Engineer: The target is centrosomal protein of 78 kDa from Lophotrochozoa, possibly just one domain: MIESVQARQRGAFNFADHYDNLCALQDSVPLPSVKAHLAQGVVDINGDRVRLTDWQPIINTIKINKSLQFIAVRSYYQHPTEDEAKKTPIMKRKLPAIRSKEITHRLVKALKECLFVSPTLTCIELQGLALRERDIQVLVKGLLKSTVLRHVSLEYCRIGDLGLEVLCKGLKNTKNINSVNLTGCSLSSRGAELLAAVIKVGEVLFTIVTRHPTACPSCMHSHTQNCIDTVD

The starting design is an 87-residue minibinder: GFLERIRRELPDFSEEDIRFLYALAKALEKLRGKPLSEEEKREFIEAIRRTSEKFEEIDEKYPKGEQPFQKGPYIYELLQTLKRLRN

Here is the predicted structure of the unmutated complex.
Amino acid sequence: MIESVQARQRGAFNFADHYDNLCALQDSVPLPSVKAHLAQGVVDINGDRVRLTDWQPIINTIKINKSLQFIAVRSYYQHPTEDEAKKTPIMKRKLPAIRSKEITHRLVKALKECLFVSPTLTCIELQGLALRERDIQVLVKGLLKSTVLRHVSLEYCRIGDLGLEVLCKGLKNTKNINSVNLTGCSLSSRGAELLAAVIKVGEVLFTIVTRHPTACPSCMHSHTQNCIDTVD
Amino acid sequence: GFLERIRRELPDFSEEDIRFLYALAKALEKLRGKPLSEEEKREFIEAIRRTSEKFEEIDEKYPKGEQPFQKGPYIYELLQTLKRLRN
């Protein structure tokens, strides 16, 4: 017990050492992308490149951390279009581990735990993850507890109108959050009514879909739009 | 219609965003009990455009972790406009 407390205290303030130790314990290699920006207090990773077994050290290091300022986990996975699936019906694209319900939920629980203890974490960005209502409920618990978190992005997380409702009910009681990015969250007219009503109460600043103009980069255009019926 | 005007005047926005912005304008009209005037429609679109332009400048100028904090004043200005249009 005393040793466990001391180990957590040392690991909480040195992400790299704790992460390396947890990787060593499971006989795995630490990912350079996880460590790339730690000098700036930043973890910003493409979760699509993180294998199932590699999530455990990341999640367990995040959950106790007291030194990071910015955590982002992103997924850029695109489901094949109906036409692509028909052309290669047997070739099913493997879902990245981060797209699973289990790994997503464990990550969100770790972020909540981190928010419960961190005096430094001011920004969380989750991009393109498949967040369920219960994930949003867990995240909200962390948002309410943190006294330092200022920005949350759920960009392209498809939380929908129901997810927005859970989020808004929770955020009414936060003190420090002043920015929530909901770009691409699959909001409809119900979501618009919810945001309009929250504006009437005047309590929370939302970023409501105002992202910078998306130039249609050739690679992004060719990967994501089957509406290019006319050749690219 | 007003949806088409939003499309034309905010051409860099995705179709999903354009439809959401139209839905937001309709929700404001519902809460206030009357349609937006032509000038109020112009104000709505201009507030969105101005905010988007400032966000783009900030995205180019600041590191990713700092960008949300720099955007705060422009989010506030947009929200004040939407509050006024709701009334």

Where do they meet?

Analyst: Binder helix 2 lies against the target helix around Ala192 and Glu193, and helix 3 meets Thr207 and the following loop. Helix 4 stretches from the target's Arg74 and His151 to Leu205 and Ile199. All structures are computed, and each effect on binding reflects a calculated interface score rather than an experiment. Each design is compared with the reference, the best so far.

Engineer: Binder Pro68 rests against target His151. What does P68E do?

Analyst: It ranks level with the reference and is not kept. Glu68 hydrogen-bonds to His151 and touches target Cys123, but repulsion from the target's nearby Glu125 may cancel that gain.

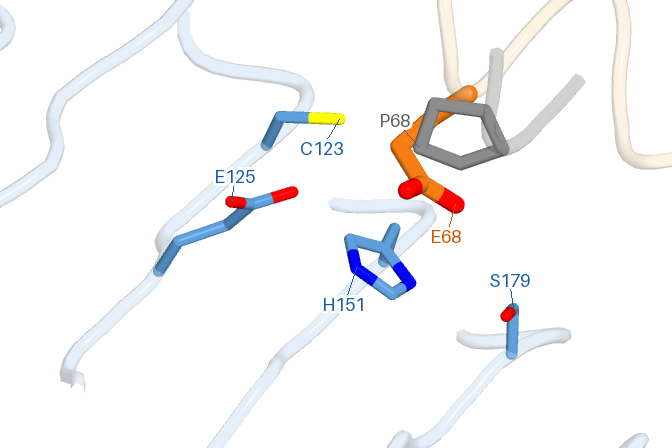
P68E beside target Cys123, Glu125 and His151, with the old side chain gray, the new orange and target residues blue. Here and below, any dashes link polar atoms that lie close in one sampled model; only those that persist from model to model count as bonds in the text.

Engineer: What about L24F+A27L+P68V+I75F? Binder Leu24 grazes target Ala192, Ala196 and Ile208, while the other three meet Glu193, His151 and Leu205, respectively.

Analyst: It ranks far worse, with no reliable binding arrangement predicted. Three enlarged side chains may crowd the interface, but no single mutation can be blamed.

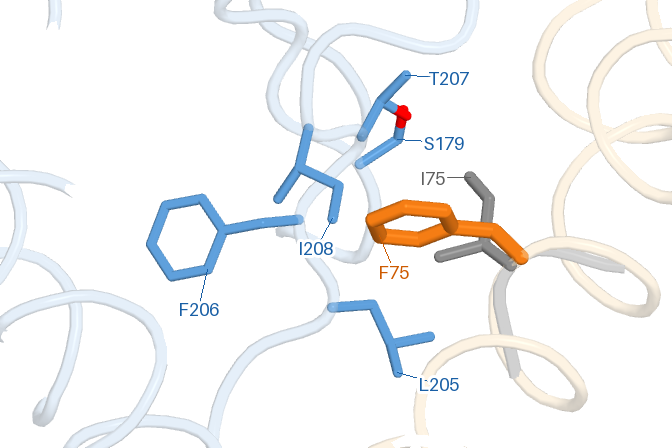
I75F, laid onto the earlier design's pose, near target Leu205, Phe206 and Thr207.

Engineer: And L21V+S52E+I75F+Y76G? Binder Leu21 and Ser52 skim target Val209 and Arg211. Binder Ile75 sits against target Leu205, which binder Tyr76 only brushes.

Analyst: This scores below the reference. Its placement is too uncertain for contacts to explain why. I75F also appears in the previous design, but is never isolated.

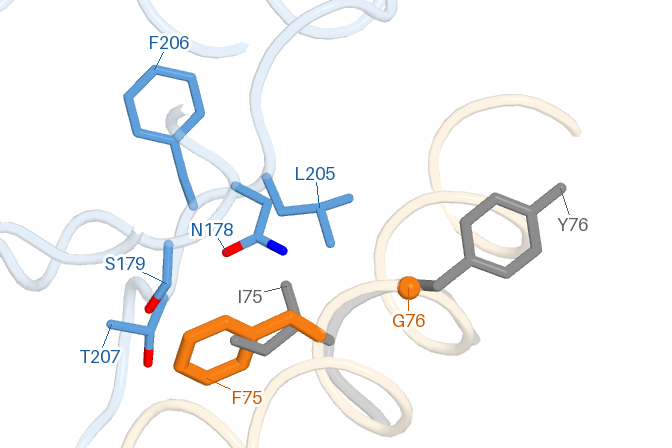
I75F and Y76G near target Asn178, Ser179 and Leu205.

Engineer: Binder Leu82 leans on target Ile199. How does L82K fare?

Analyst: It is predicted to weaken binding. No dependable pose emerges, though a charged lysine is plausibly a poor partner for that hydrophobic isoleucine.

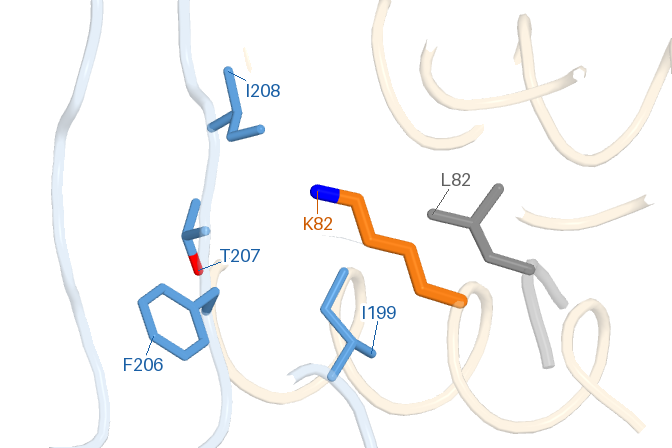
L82K near target Ile199, Phe206 and Ile208.

Engineer: Take D17M+L28E+L79V+K83W. Binder Asp17 lightly contacts target Val209 and Arg211, and Leu28 just reaches Ala196. Binder Leu79 and Lys83 share target Ile199, with Leu79 also on Leu205.

Analyst: It is inferior by the score, so the start remains the reference. The binder's position is unresolved, leaving the cause open.

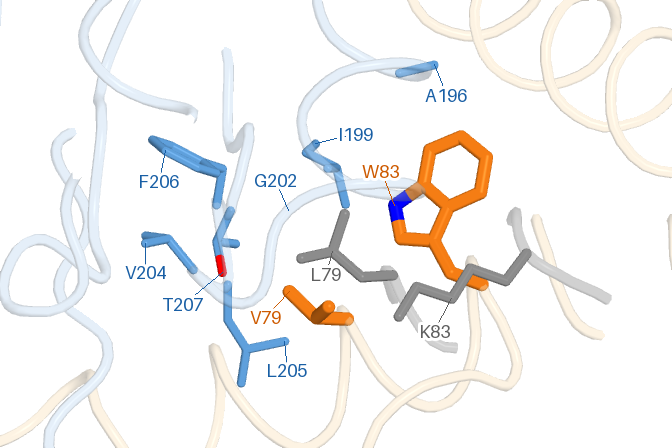
L79V and K83W near target Ile199, Gly202 and Leu205.

Engineer: Binder Gly65 hardly reaches target Phe70 and Cys123. What happens with G65W?

Analyst: It ranks far better and becomes the reference. Trp65 nestles against target His37, Val42 and Phe70. Its broad ring probably buries a largely nonpolar patch that glycine, lacking a side chain, leaves uncovered.

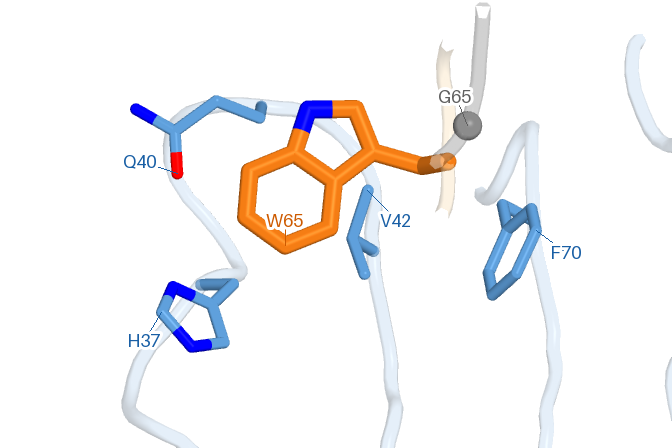
G65W beside target His37, Gln40, Val42 and Phe70.

Engineer: On that background, consider F13H+L24I+A27W+E56M. Binder Phe13 touches target Arg211, with which Glu56 forms a salt bridge. Binder Leu24 and Ala27 meet target Ala196 and Glu193.

Analyst: The design ranks worse. His13 hydrogen-bonds to Arg211's backbone, Ile24 meets target Ala192, Trp27 covers Glu193 and Ala196, and Met56 touches target His212. The Arg211 salt bridge disappears, as does one between binder Lys30 and Glu193. Those losses may outweigh the new contacts.

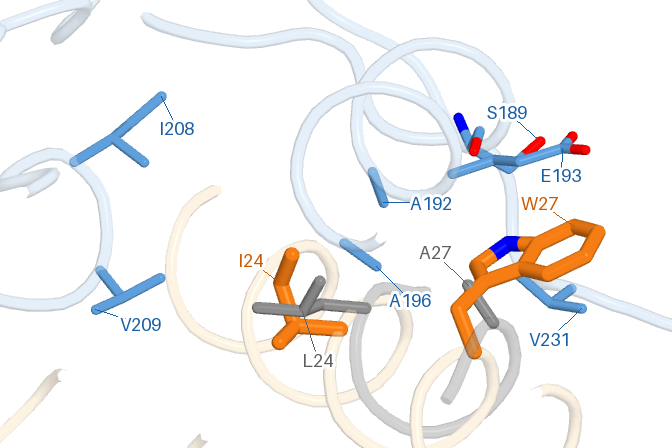
A27W and L24I near target Ala192, Glu193 and Ala196.

Engineer: Binder Lys64 lies against target Arg74, another positive charge. Does K64R matter?

Analyst: The score is essentially unchanged, and the reference stays. Arg64 adds a hydrogen bond to target Tyr76, but the like charges remain close, perhaps limiting any benefit.

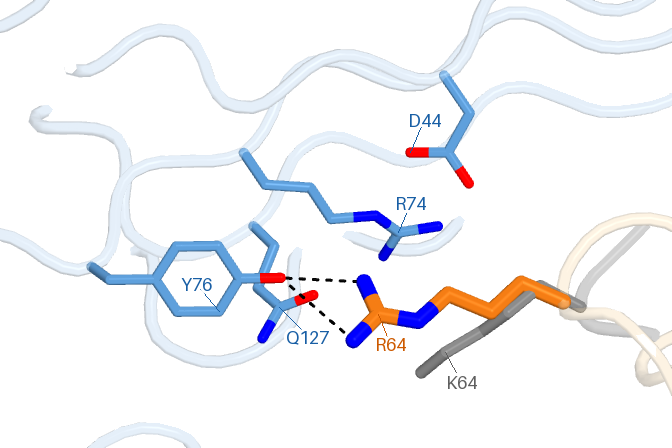
K64R near target Asp44, Arg74 and Tyr76.

Engineer: What of K64R+F69E+G72L+L79N? Besides Lys64 on Arg74, binder Phe69 touches target Cys123, Gly72 has no consistent partner, and Leu79 meets target Leu205 and Phe206.

Analyst: It scores above the reference, and all four mutations carry forward. Glu69 forms a salt bridge with target Arg150 and a hydrogen bond with His151. Leu72 settles against target His151 and Asn178. Asn79 keeps the Leu205 contact and hydrogen-bonds to Phe206's backbone, while Arg64 stays by Arg74. Matched charges and added packing could both contribute. K64R alone is neutral, and the others' shares cannot be separated.

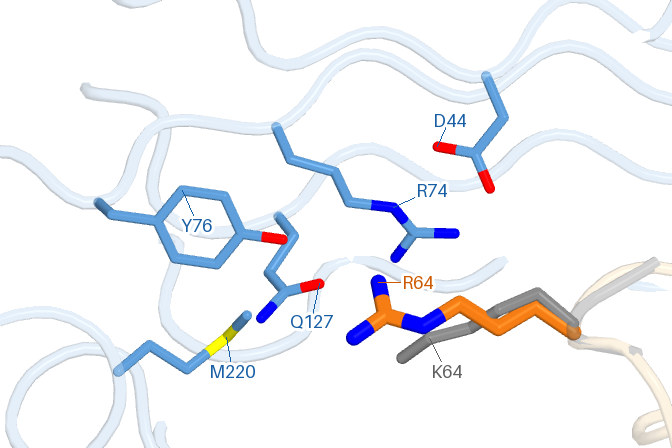
K64R amid target Asp44, Arg74, Tyr76 and Gln127.

Engineer: Binder Phe55 sits on target Thr207. How about F55L?

Analyst: It roughly ties and is not adopted. Leu55 only grazes target Thr207 and Thr210, suggesting that the ring's packing contributes little.

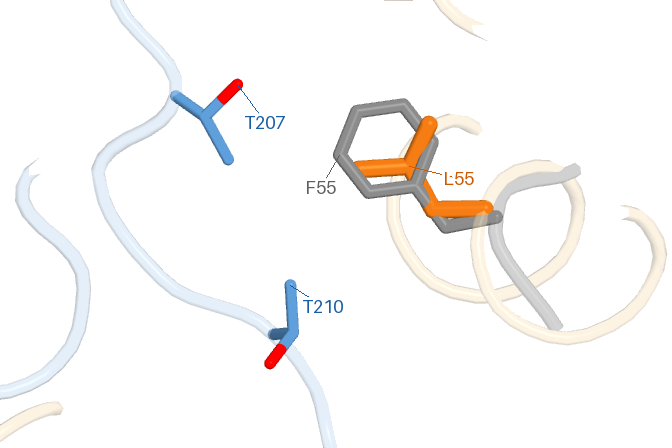
F55L beside target Thr207 and Thr210.

Engineer: Binder Ala27 now contacts target Ala192 and Glu193. What does A27L do alone?

Analyst: Binding is predicted to weaken. Leu27 keeps both partners, but binder Lys30 loses its salt bridge to Glu193, and binder Leu31 leaves target Ala196 and Ala197. The extra bulk probably props the helices apart.

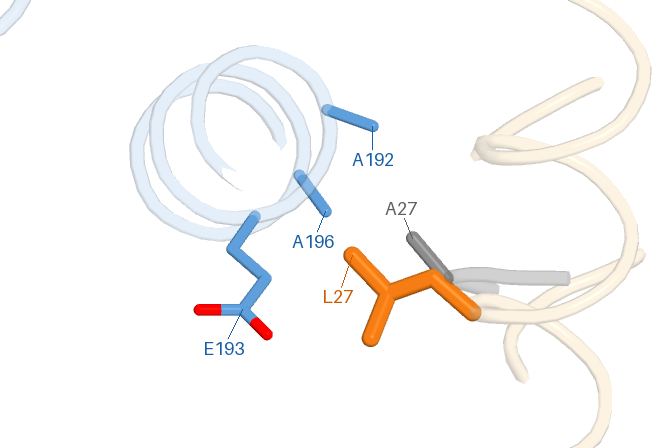
A27L beside target Ala192, Glu193 and Ala196.

Engineer: Binder Trp65 covers target His37, Gln40, Val42 and Phe70. And with W65Y?

Analyst: The ranking hardly moves, so tryptophan stays. Tyr65 loses His37 but holds the rest, apparently enough of the patch.

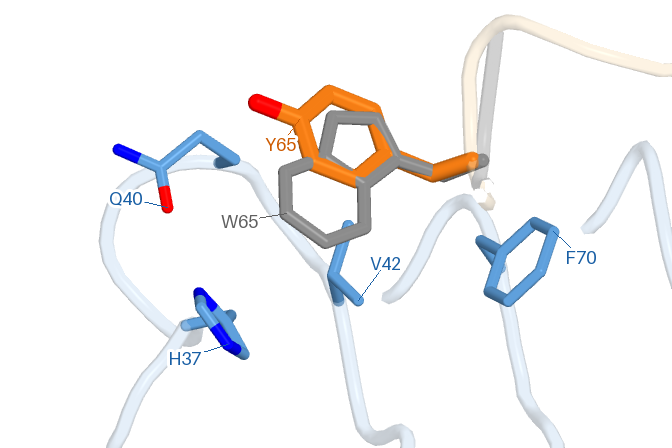
W65Y beside target His37, Gln40, Val42 and Phe70.

Engineer: Binder Arg86 hydrogen-bonds to the backbone of target Ala196 and lies along Ile199 and Lys200. What comes of R86A?

Analyst: It is superior by the score and becomes the reference. Ala86 touches only Lys200. However, binder Leu31 now reaches Lys200 too, Asn79 adds packing against target Phe206, and Glu56 forms a salt bridge with target Arg211. Removing a long, positive side chain beside a lysine may let the whole binder settle more comfortably.

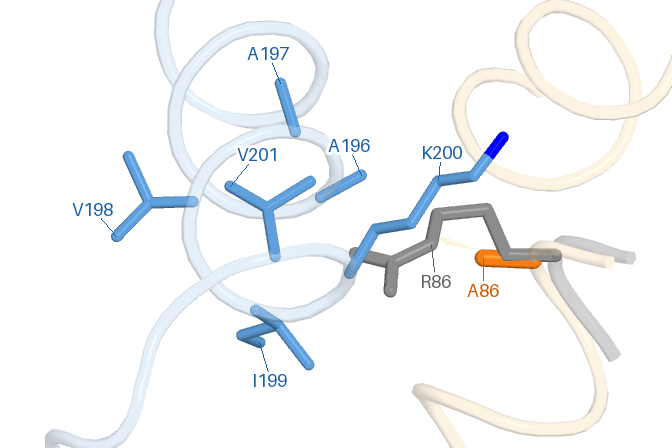
R86A near target Ala196, Ile199 and Lys200.

Engineer: Consider D17E+A27M+K83Y+N87Y. Binder Asp17 touches target Val209, and Ala27 meets Ala192 and Glu193. Binder Lys83 contacts target Ile199 and Lys200 and hydrogen-bonds to Gly202's backbone, while Asn87 brushes Lys200.

Analyst: It scores below the reference. Glu17 and Met27 keep their partners, and Tyr87 hydrogen-bonds to the backbone of target Ala196, but Tyr83 loses the Gly202 bond. Binder Lys30 again loses its salt bridge, and binder Ala23 and Leu24 lose packing. That fits crowding at position 27, although the other mutations may contribute.

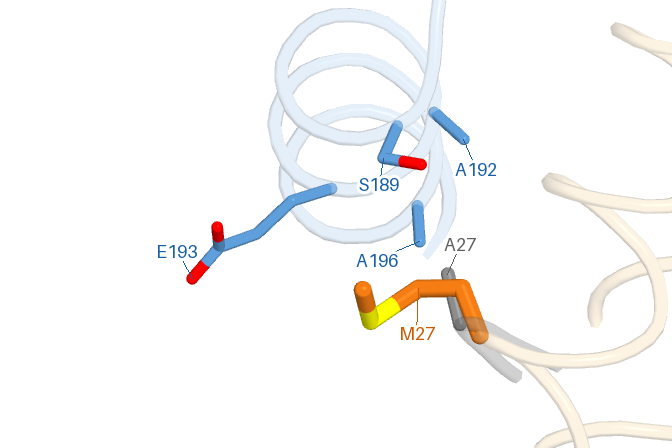
A27M near target Ser189, Ala192 and Glu193.

Engineer: Back at binder Trp65, on target His37, Gln40, Val42 and Phe70, what does W65F give?

Analyst: A comparable score, leaving the reference in place. Like tyrosine, Phe65 retains all but His37, so an aromatic ring seems sufficient without a polar group.

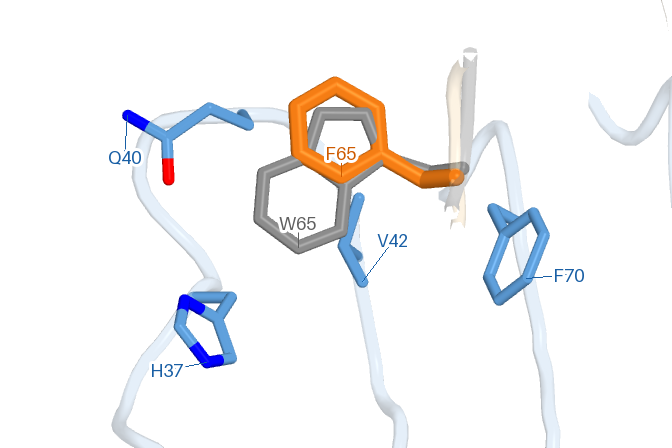
W65F beside target His37, Gln40, Val42 and Phe70.

Engineer: Binder Glu16 has a salt bridge to target Arg158 and a hydrogen bond to Ser186. How does E16Y compare?

Analyst: It ranks about the same and is not kept. Tyr16 lies against target Gly184, Ser186 and Leu187, hydrogen-bonding to the backbone of the latter two. These contacts may offset the lost charge pair.

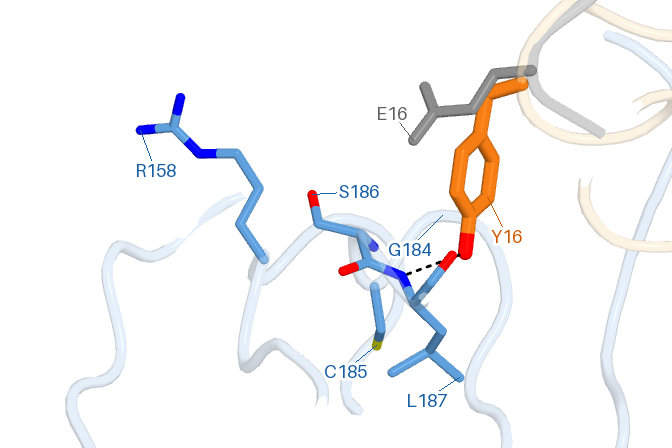
E16Y near target Arg158, Gly184, Ser186 and Leu187.

Engineer: Which design is best overall?

Analyst: The one carrying K64R+G65W+F69E+G72L+L79N+R86A. It ranks far better than the start, with a confidently predicted interface. Its sequence is: GFLERIRRELPDFSEEDIRFLYALAKALEKLRGKPLSEEEKREFIEAIRRTSEKFEEIDEKYPRWEQPEQKLPYIYELNQTLKRLAN

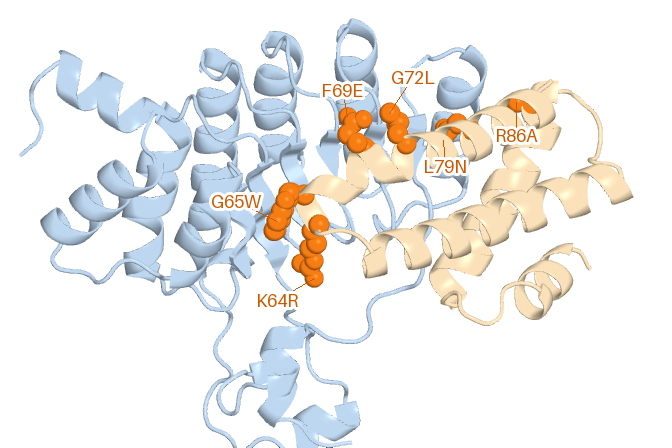
The final complex, with the target pale blue, the binder pale orange and side chains differing from the start as orange spheres.

Engineer: What does this target want from a binder?

Analyst: Most clearly, the predictions favor an aromatic ring at binder position 65, over target Val42 and Phe70. Tryptophan, tyrosine and phenylalanine score alike. Further along helix 4, they favor as a group Glu69 by target Arg150, Leu72 on His151 and Asn79 at Phe206's backbone. They prefer hydrophobic Leu82 against target Ile199, and small Ala86 by Lys200.

On helix 2, they favor a small Ala27, which appears to let Lys30 pair with target Glu193 and Leu31 reach Ala196. Binder positions 16, 55, 64 and 68 each tolerate the single mutation tried. The things to avoid, by these predictions, are bulk at 27, lysine at 82, and new contacts that cost neighboring residues their own.